# Editing a nanobody against a RelE/ParE family toxin

The target was a Bacteroidota toxin of the RelE/ParE family, from a type II toxin-antitoxin system. The nanobody's site combined a helical surface with a strand near the N-terminus. All structures and binding outcomes here came from a model, and none was measured.

Target: MVYEIVWTGKAVESYAHNMQYLEENWTEKEMSGFAGAVEEKLFTLSKHPDIGKPRNKKHPNIRHIVLHKRITLIYRVKPKHKRIELLLFWNTYQFPAKLKIK

Starting nanobody: QVQLQESGGGLVQPGGSLRLSCAASGDISDLIVMGWYRQSPGKQRELVATIFISGRANHVYSVKGRFTISRENAKNAWYLQMNSLKPEDTGVYYCHALFSRRPASWGQGTQVTVSS

Co-folded model of the target and the binder:
Amino acid sequence: MVYEIVWTGKAVESYAHNMQYLEENWTEKEMSGFAGAVEEKLFTLSKHPDIGKPRNKKHPNIRHIVLHKRITLIYRVKPKHKRIELLLFWNTYQFPAKLKIK
Amino acid sequence: QVQLQESGGGLVQPGGSLRLSCAASGDISDLIVMGWYRQSPGKQRELVATIFISGRANHVYSVKGRFTISRENAKNAWYLQMNSLKPEDTGVYYCHALFSRRPASWGQGTQVTVSS
């Protein structure tokens, strides 16, 4: 019925970096809002893995969804296993030209 | 799911201290982030602090310098040391656990009341 959410090591690391970035540079409301948005969107993604946009047409199972004005989640859908792999919490203003997906 | 149980709440005067504890039961082998949230009367639940399995900790601005989240390696437990408490810290405090392969878990909550 629902997709399993799996956090890769890179997703955990980038989530931690974004939390630190928000703590150092932004308001308490922004930091709390980001944490809440992650919880809400992961719940939604587990039921509707296709709500994000494809990253490119050659890899339609790699998708992205905006979580916050500055933070985009990159994820992979594995339909056969009913699994979503979280790949990266990308900070679009901090590293707009550097996106690595393993 | 893992069960989380908070303890250590209570009534304290402004300027006082409390130490909240969260004990996890069950398998936590894929735990990645531990946290504390609070809900004040009439408000939504909001983040207070997180600590990652790596040891990195983050605190919201309103508690920075007063609250410290920590983990005890020998136990399946994490803590929130709350110093210099203010009336605006009053609320229900929930521990939270984020897992790499399972949905997050929440505790039942423990009341903290700071009143003169």

Numbering runs sequentially along each chain, not by an antibody scheme. Every edit was on the nanobody, and each candidate was built from and compared with the reference, the best design up to that point.

## 1. Candidate A104S

A104, in CDR3, had no lasting contact with the target. Serine there was predicted to diminish binding sharply, and the starting design remained the reference. The model could not place this nanobody reliably, a result the contacts did not explain.

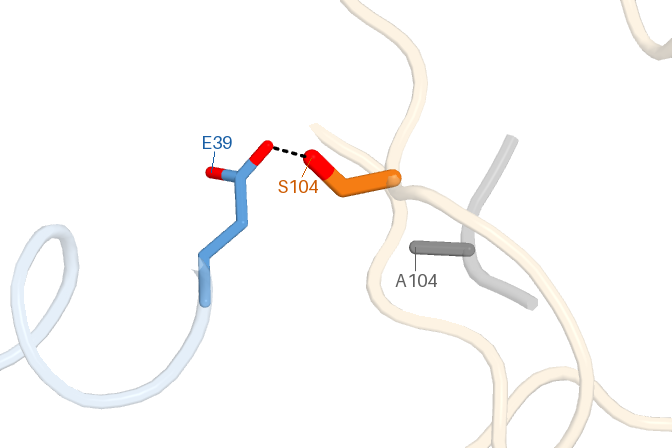
A104S near target E39, with the old side chain gray, the new one orange and target residues blue. These views use one predicted model apiece and draw its polar contacts as dashes; the text goes by what most predictions agree on, which may be fewer bonds.

## 2. Candidate R56S, L98P

R56 in CDR2 hydrogen-bonded to target Q20, and L98 in CDR3 rested against target W7. The pair was expected to reduce affinity greatly and was dropped. No dependable complex emerged. Proline may have distorted CDR3, though neither edit was tested alone.

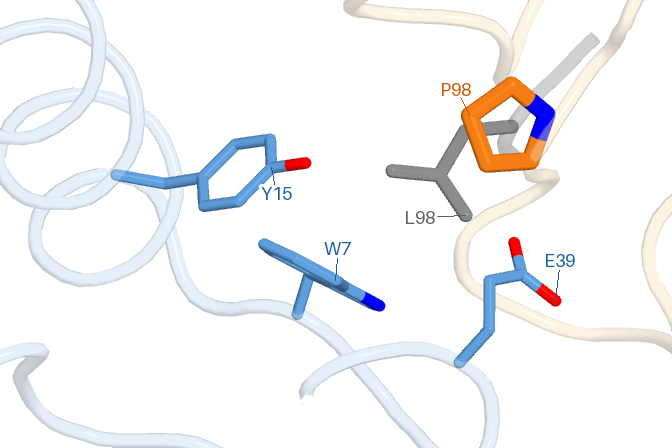
L98P, overlaid on the earlier pose, with target W7, Y15 and E39.

## 3. Candidate F52W, N58Y, S100G, R101Y

In CDR2, F52 touched target Y15 and A16, while N58 met M19 and M31 and hydrogen-bonded to E23. In CDR3, S100 paired backbone to backbone with target W7, and R101 lay against V6. By the model, this candidate was far less likely to bind. Its placement was uncertain, and four simultaneous edits obscured the cause.

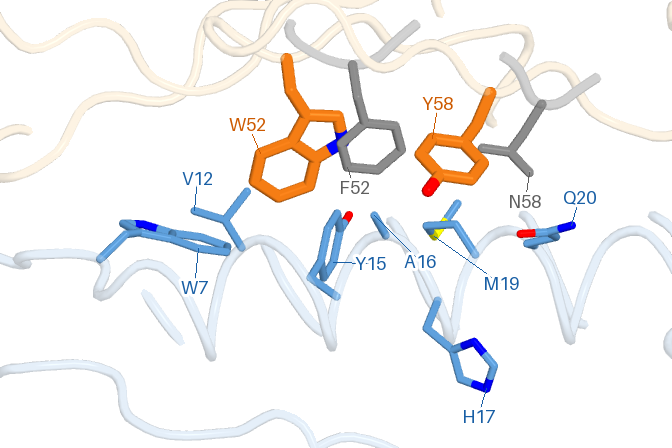
N58Y and F52W around target Y15, A16, M19 and Q20.

## 4. Candidate T50M, N58Y

T50 in CDR2 only grazed target M19, which N58 also contacted. Predicted binding fell steeply, leaving the reference unchanged. No binding mode was trustworthy; two larger side chains may have crowded M19.

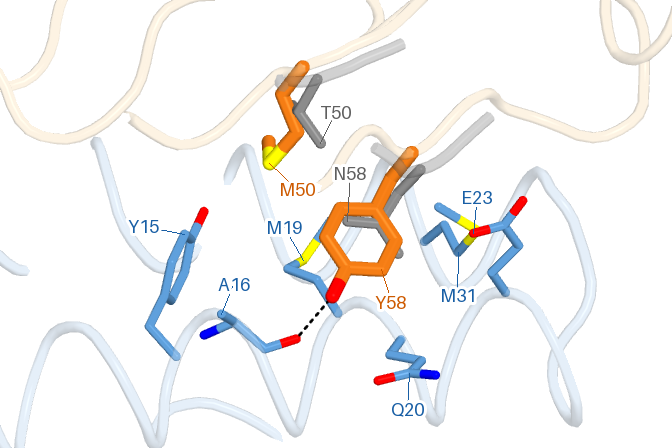
N58Y and T50M near target M19, E23 and M31.

## 5. Candidate S54D, R56L

S54 in CDR2 made no persistent contact, and R56 held its hydrogen bond to target Q20. These edits were predicted to boost binding and became the reference. D54 stayed off the target, while L56 merely brushed A16 and Q20, so the contacts offered no clear explanation.

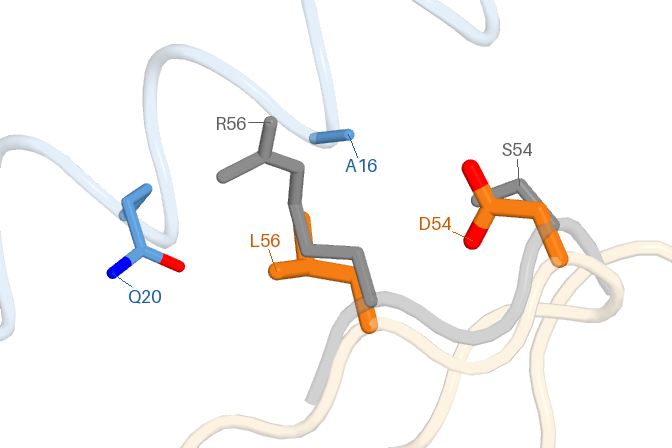
R56L and S54D with target A16 and Q20.

## 6. Candidate F52M, N58S, S100D, R101Q

F52 covered target Y15, A16 and M19, and N58 hydrogen-bonded to Q20 and E23. S100 paired with the target strand, where R101 formed a salt bridge to E4. The model expected much weaker affinity, and the set was discarded. It found no convincing arrangement, possibly because both loops were disturbed together.

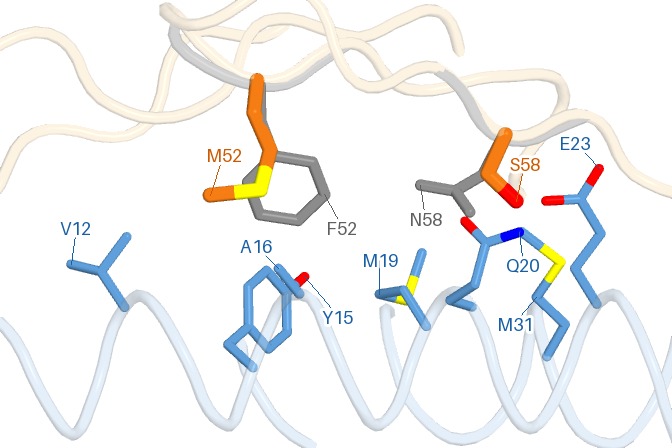
F52M and N58S, overlaid on the earlier pose, with target Y15, A16, M19 and E23.

## 7. Candidate F52W, L56I

F52 sat on the target helix at Y15, A16 and M19, while L56 skimmed A16 and Q20. This pair was predicted to diminish binding severely and was not kept. The complex was poorly defined. Tryptophan may have been too bulky, although isoleucine could also have contributed.

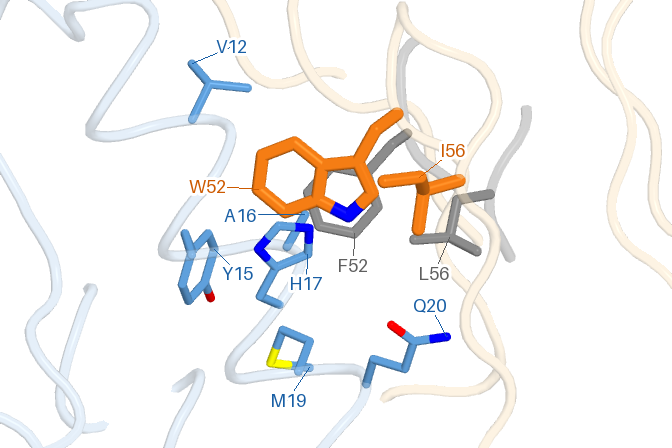
F52W and L56I near target Y15, A16, M19 and Q20.

## 8. Candidate I32A, R101Y

I32 in CDR1 leaned on target W7 and V12. R101 bridged to target E4 and touched V6, but also lay near the positive R83. Binding became much less likely by the model, so the reference stood. No reliable placement remained, perhaps because a hydrophobic contact and a salt bridge were both sacrificed.

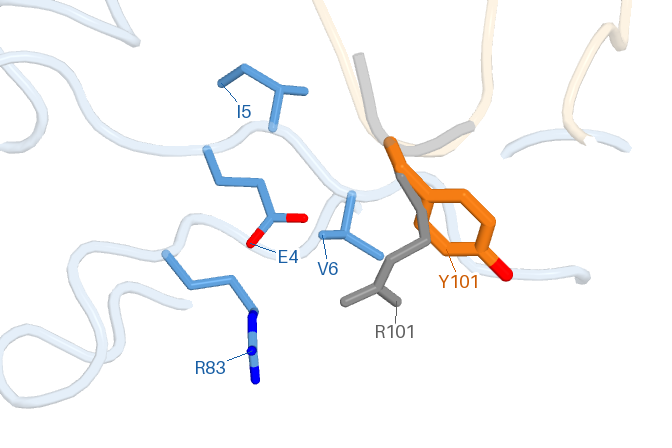
R101Y, overlaid on the earlier pose, with target E4, I5, V6 and R83.

## 9. Candidate I53T

I53 in CDR2 did not engage the target. Expected affinity was essentially unchanged, and the edit was not carried forward. Threonine made no lasting contact either, consistent with a position outside the interface.

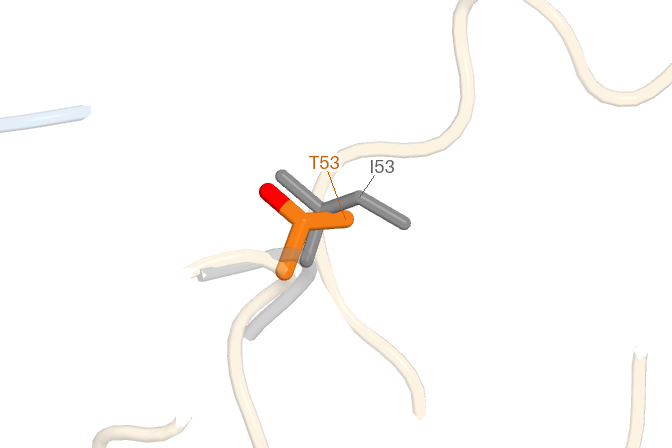
I53T, with no target residue close enough to draw.

## 10. Candidate N58F, A104S

N58 touched target M19 and M31 and hydrogen-bonded to Q20 and E23, while A104 just reached E39. Together the edits were expected to enhance affinity, giving a new reference.

F58 spread across target A16, M19, Q20, E23 and M31, S104 hydrogen-bonded to E39, and the nanobody's F52 gained V12. Burying the helix surface may have outweighed asparagine's lost hydrogen bonds. Since A104S alone had fared badly in candidate 1, its effect apparently depended on the surrounding sequence.

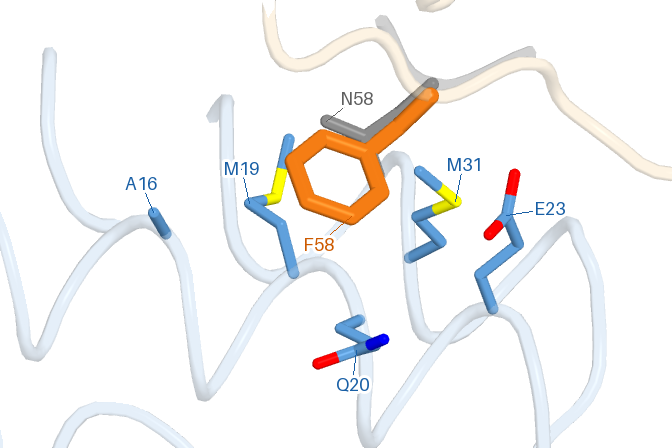
N58F with target A16, M19, Q20, E23 and M31.

## 11. Candidate F58L, L98A, F99Q, S100A

F58 lay across the helical surface. In CDR3, L98 pressed on target W7, F99 grazed it and S100 bonded to its backbone. A large drop in predicted binding ruled this set out. The model could not settle on a complex, possibly because W7 lost hydrophobic cover.

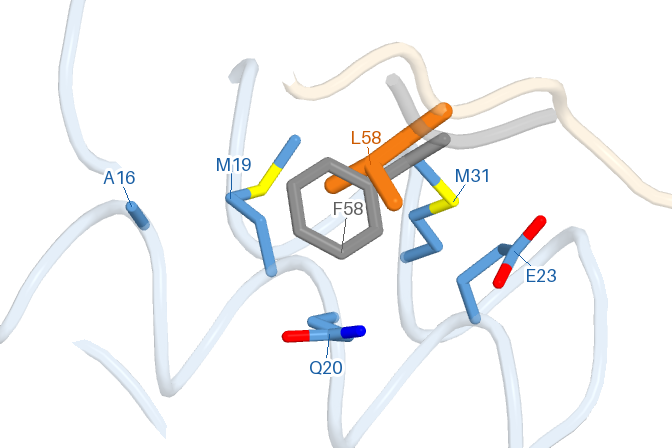
F58L among target A16, M19, Q20, E23 and M31.

## 12. Candidate F58L

Here only F58 changed, where it contacted target A16, M19, Q20, E23 and M31. The model rated this candidate more likely to bind, and it became the reference.

L58 kept those partners except A16, and the nanobody's F52 traded V12 for M19. A nonpolar side chain apparently sufficed without a ring. This also implicated the CDR3 edits in candidate 11's decline.

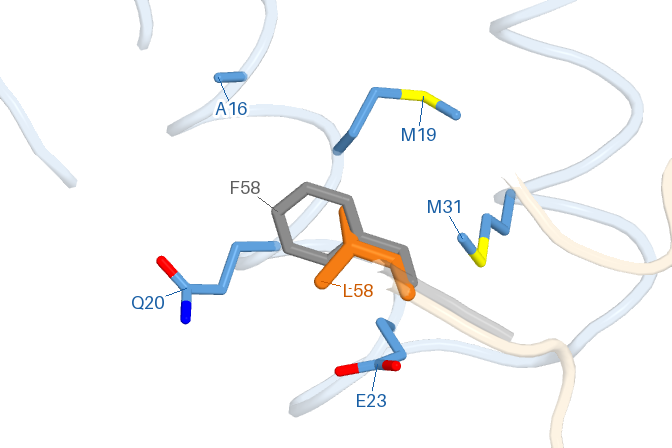
F58L beside target A16, M19, Q20, E23 and M31.

## 13. Candidate V33A, M34V, L56R, L58F

In CDR1, V33 touched target Y15 and M34 had no partner. L56 rested on target Q20, and L58 on M19, Q20, E23 and M31. The combination was predicted to boost binding and took over as the reference.

The restored R56 formed a salt bridge with target E13, although the nanobody's D54 also sat near that negative charge. F58 covered target M19, Q20 and E23, framework L47 gained M19 and A35, and A33 and V34 made no steady contact. The salt bridge and repacking were plausible contributors, but no edit was isolated.

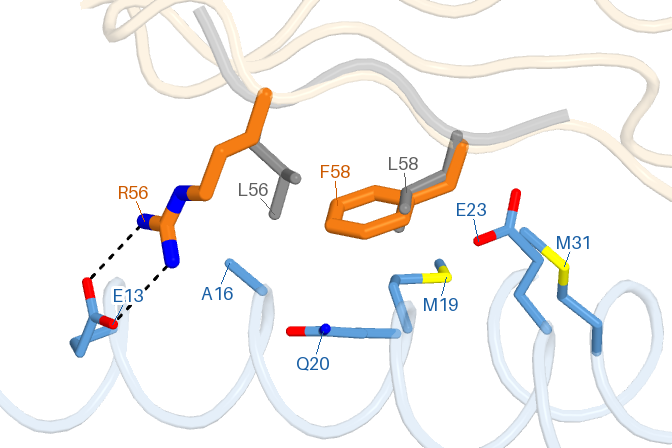
L58F and L56R with target E13, M19, Q20 and E23.

## 14. Candidate V34I, S100T

V34 was clear of the target, and S100 paired with the backbone of target W7. Predicted binding held about level, so the reference stayed. I34 still had no partner, while T100 kept the backbone bond and added packing against W7 without evident benefit.

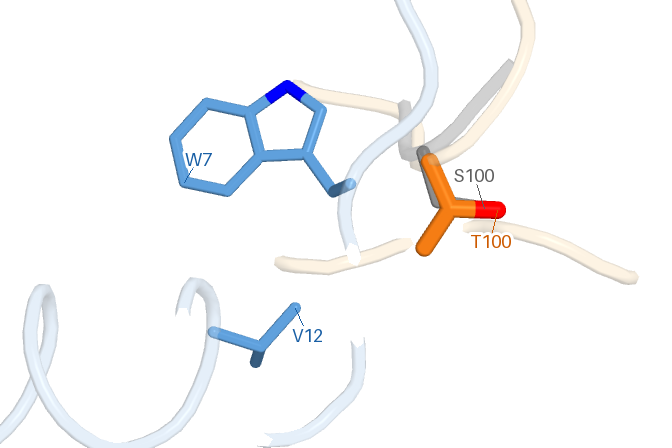
S100T with target W7 and V12.

## 15. Candidate F52M, S100I

F52 contacted target Y15, A16 and M19, and S100 held the strand pairing. The model expected similar affinity, and neither edit was retained.

M52 kept Y15 and A16, while the nanobody's Y37 and F58 gained target A35 and A16, respectively. I100 preserved the bond to W7, probably because it involved only backbone atoms.

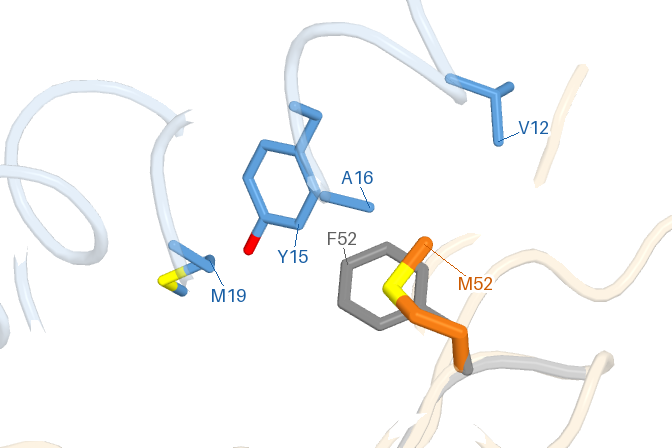
F52M with target V12, Y15, A16 and M19.

## 16. Candidate F58I

F58 lay against target M19, Q20 and E23. Isoleucine was expected to reduce affinity and was rejected. It kept those contacts and added M31, and the nanobody's R56 bonded to Q20, but L47 lost M19. Branching next to the backbone may have fitted less well than the shapes of leucine or phenylalanine.

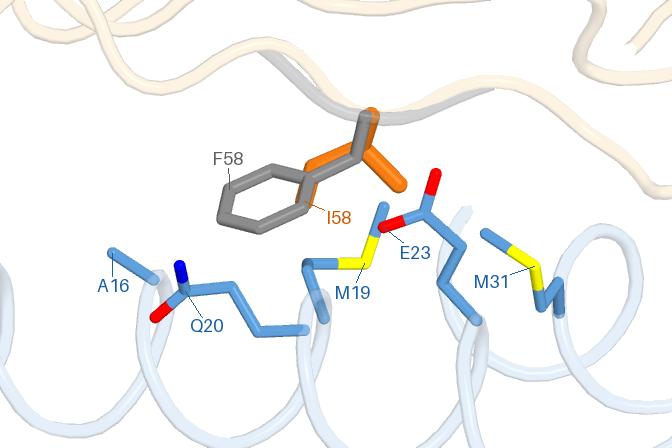
F58I with target A16, M19, Q20, E23 and M31.

## 17. Candidate S104G

S104 hydrogen-bonded to target E39. With glycine the nanobody was less likely to bind, by the model, so serine stayed. G104 made no lasting contact, suggesting that the hydroxyl helped in this background, though extra loop flexibility could also have mattered.

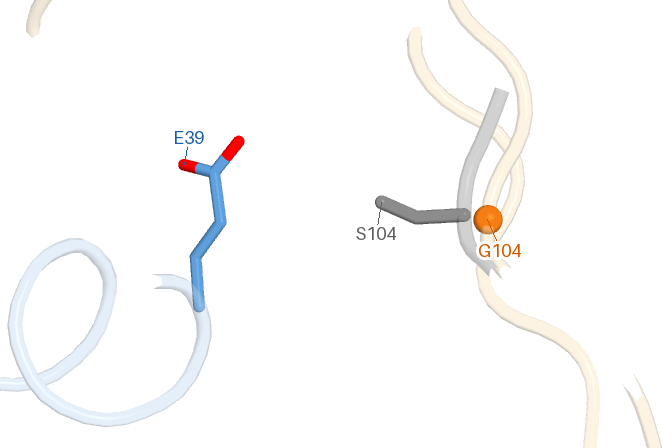
S104G with target E39.

## 18. Candidate F52Y, S104T

F52 covered target Y15, A16 and M19, and S104 bonded to E39. These edits were predicted to diminish binding drastically and were dropped. The model gave no credible complex. Either a hydroxyl on a nonpolar patch or an extra methyl beside E39 might have been responsible.

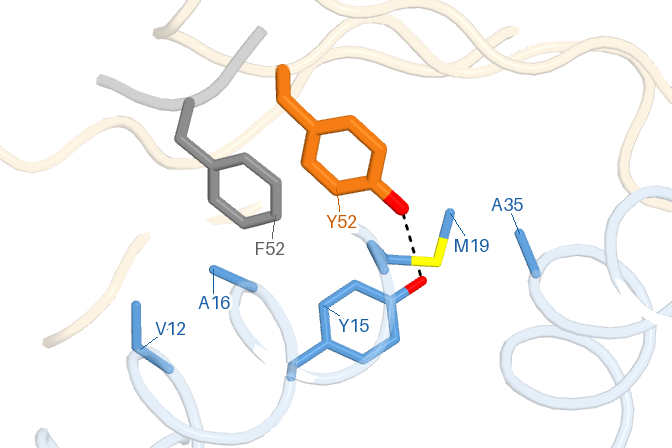
F52Y near target V12, Y15, A16, M19 and A35.

## The final design and what this target wants

Candidate 13 was the best overall, with a confidently modelled interface and predicted binding far above the start. Its net edits were V33A, M34V, S54D, N58F and A104S.

Final nanobody: QVQLQESGGGLVQPGGSLRLSCAASGDISDLIAVGWYRQSPGKQRELVATIFIDGRAFHVYSVKGRFTISRENAKNAWYLQMNSLKPEDTGVYYCHALFSRRPSSWGQGTQVTVSS

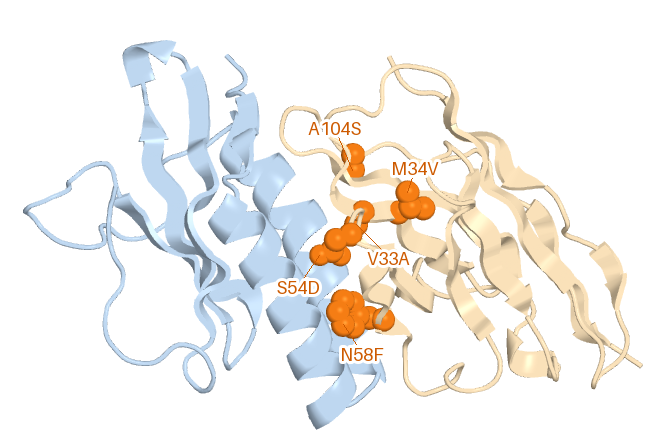
The final complex, with the target pale blue, the nanobody pale orange and side chains differing from the start as orange spheres.

The predictions favored hydrophobic cover for the target's helices, from nanobody L47, phenylalanine or methionine at 52, and phenylalanine or leucine at 58. Along the target strand, they favored keeping I32 and L98 against W7, plus the backbone bond from position 100, which accepted serine, threonine or isoleucine.

Polar contacts bordered this core: nanobody R56 to target E13, H59 and K64 to E23, S62 to E28, and H96 and S104 to E39. Several of these were never edited, so their importance remained untested.

In the final background, the predictions argued against isoleucine at 58 and glycine at 104. Tryptophan or tyrosine at 52, tyrosine at 58, and replacements of I32, L98 or R101 appeared only in combinations with much poorer predicted binding, making them suspect without individual blame.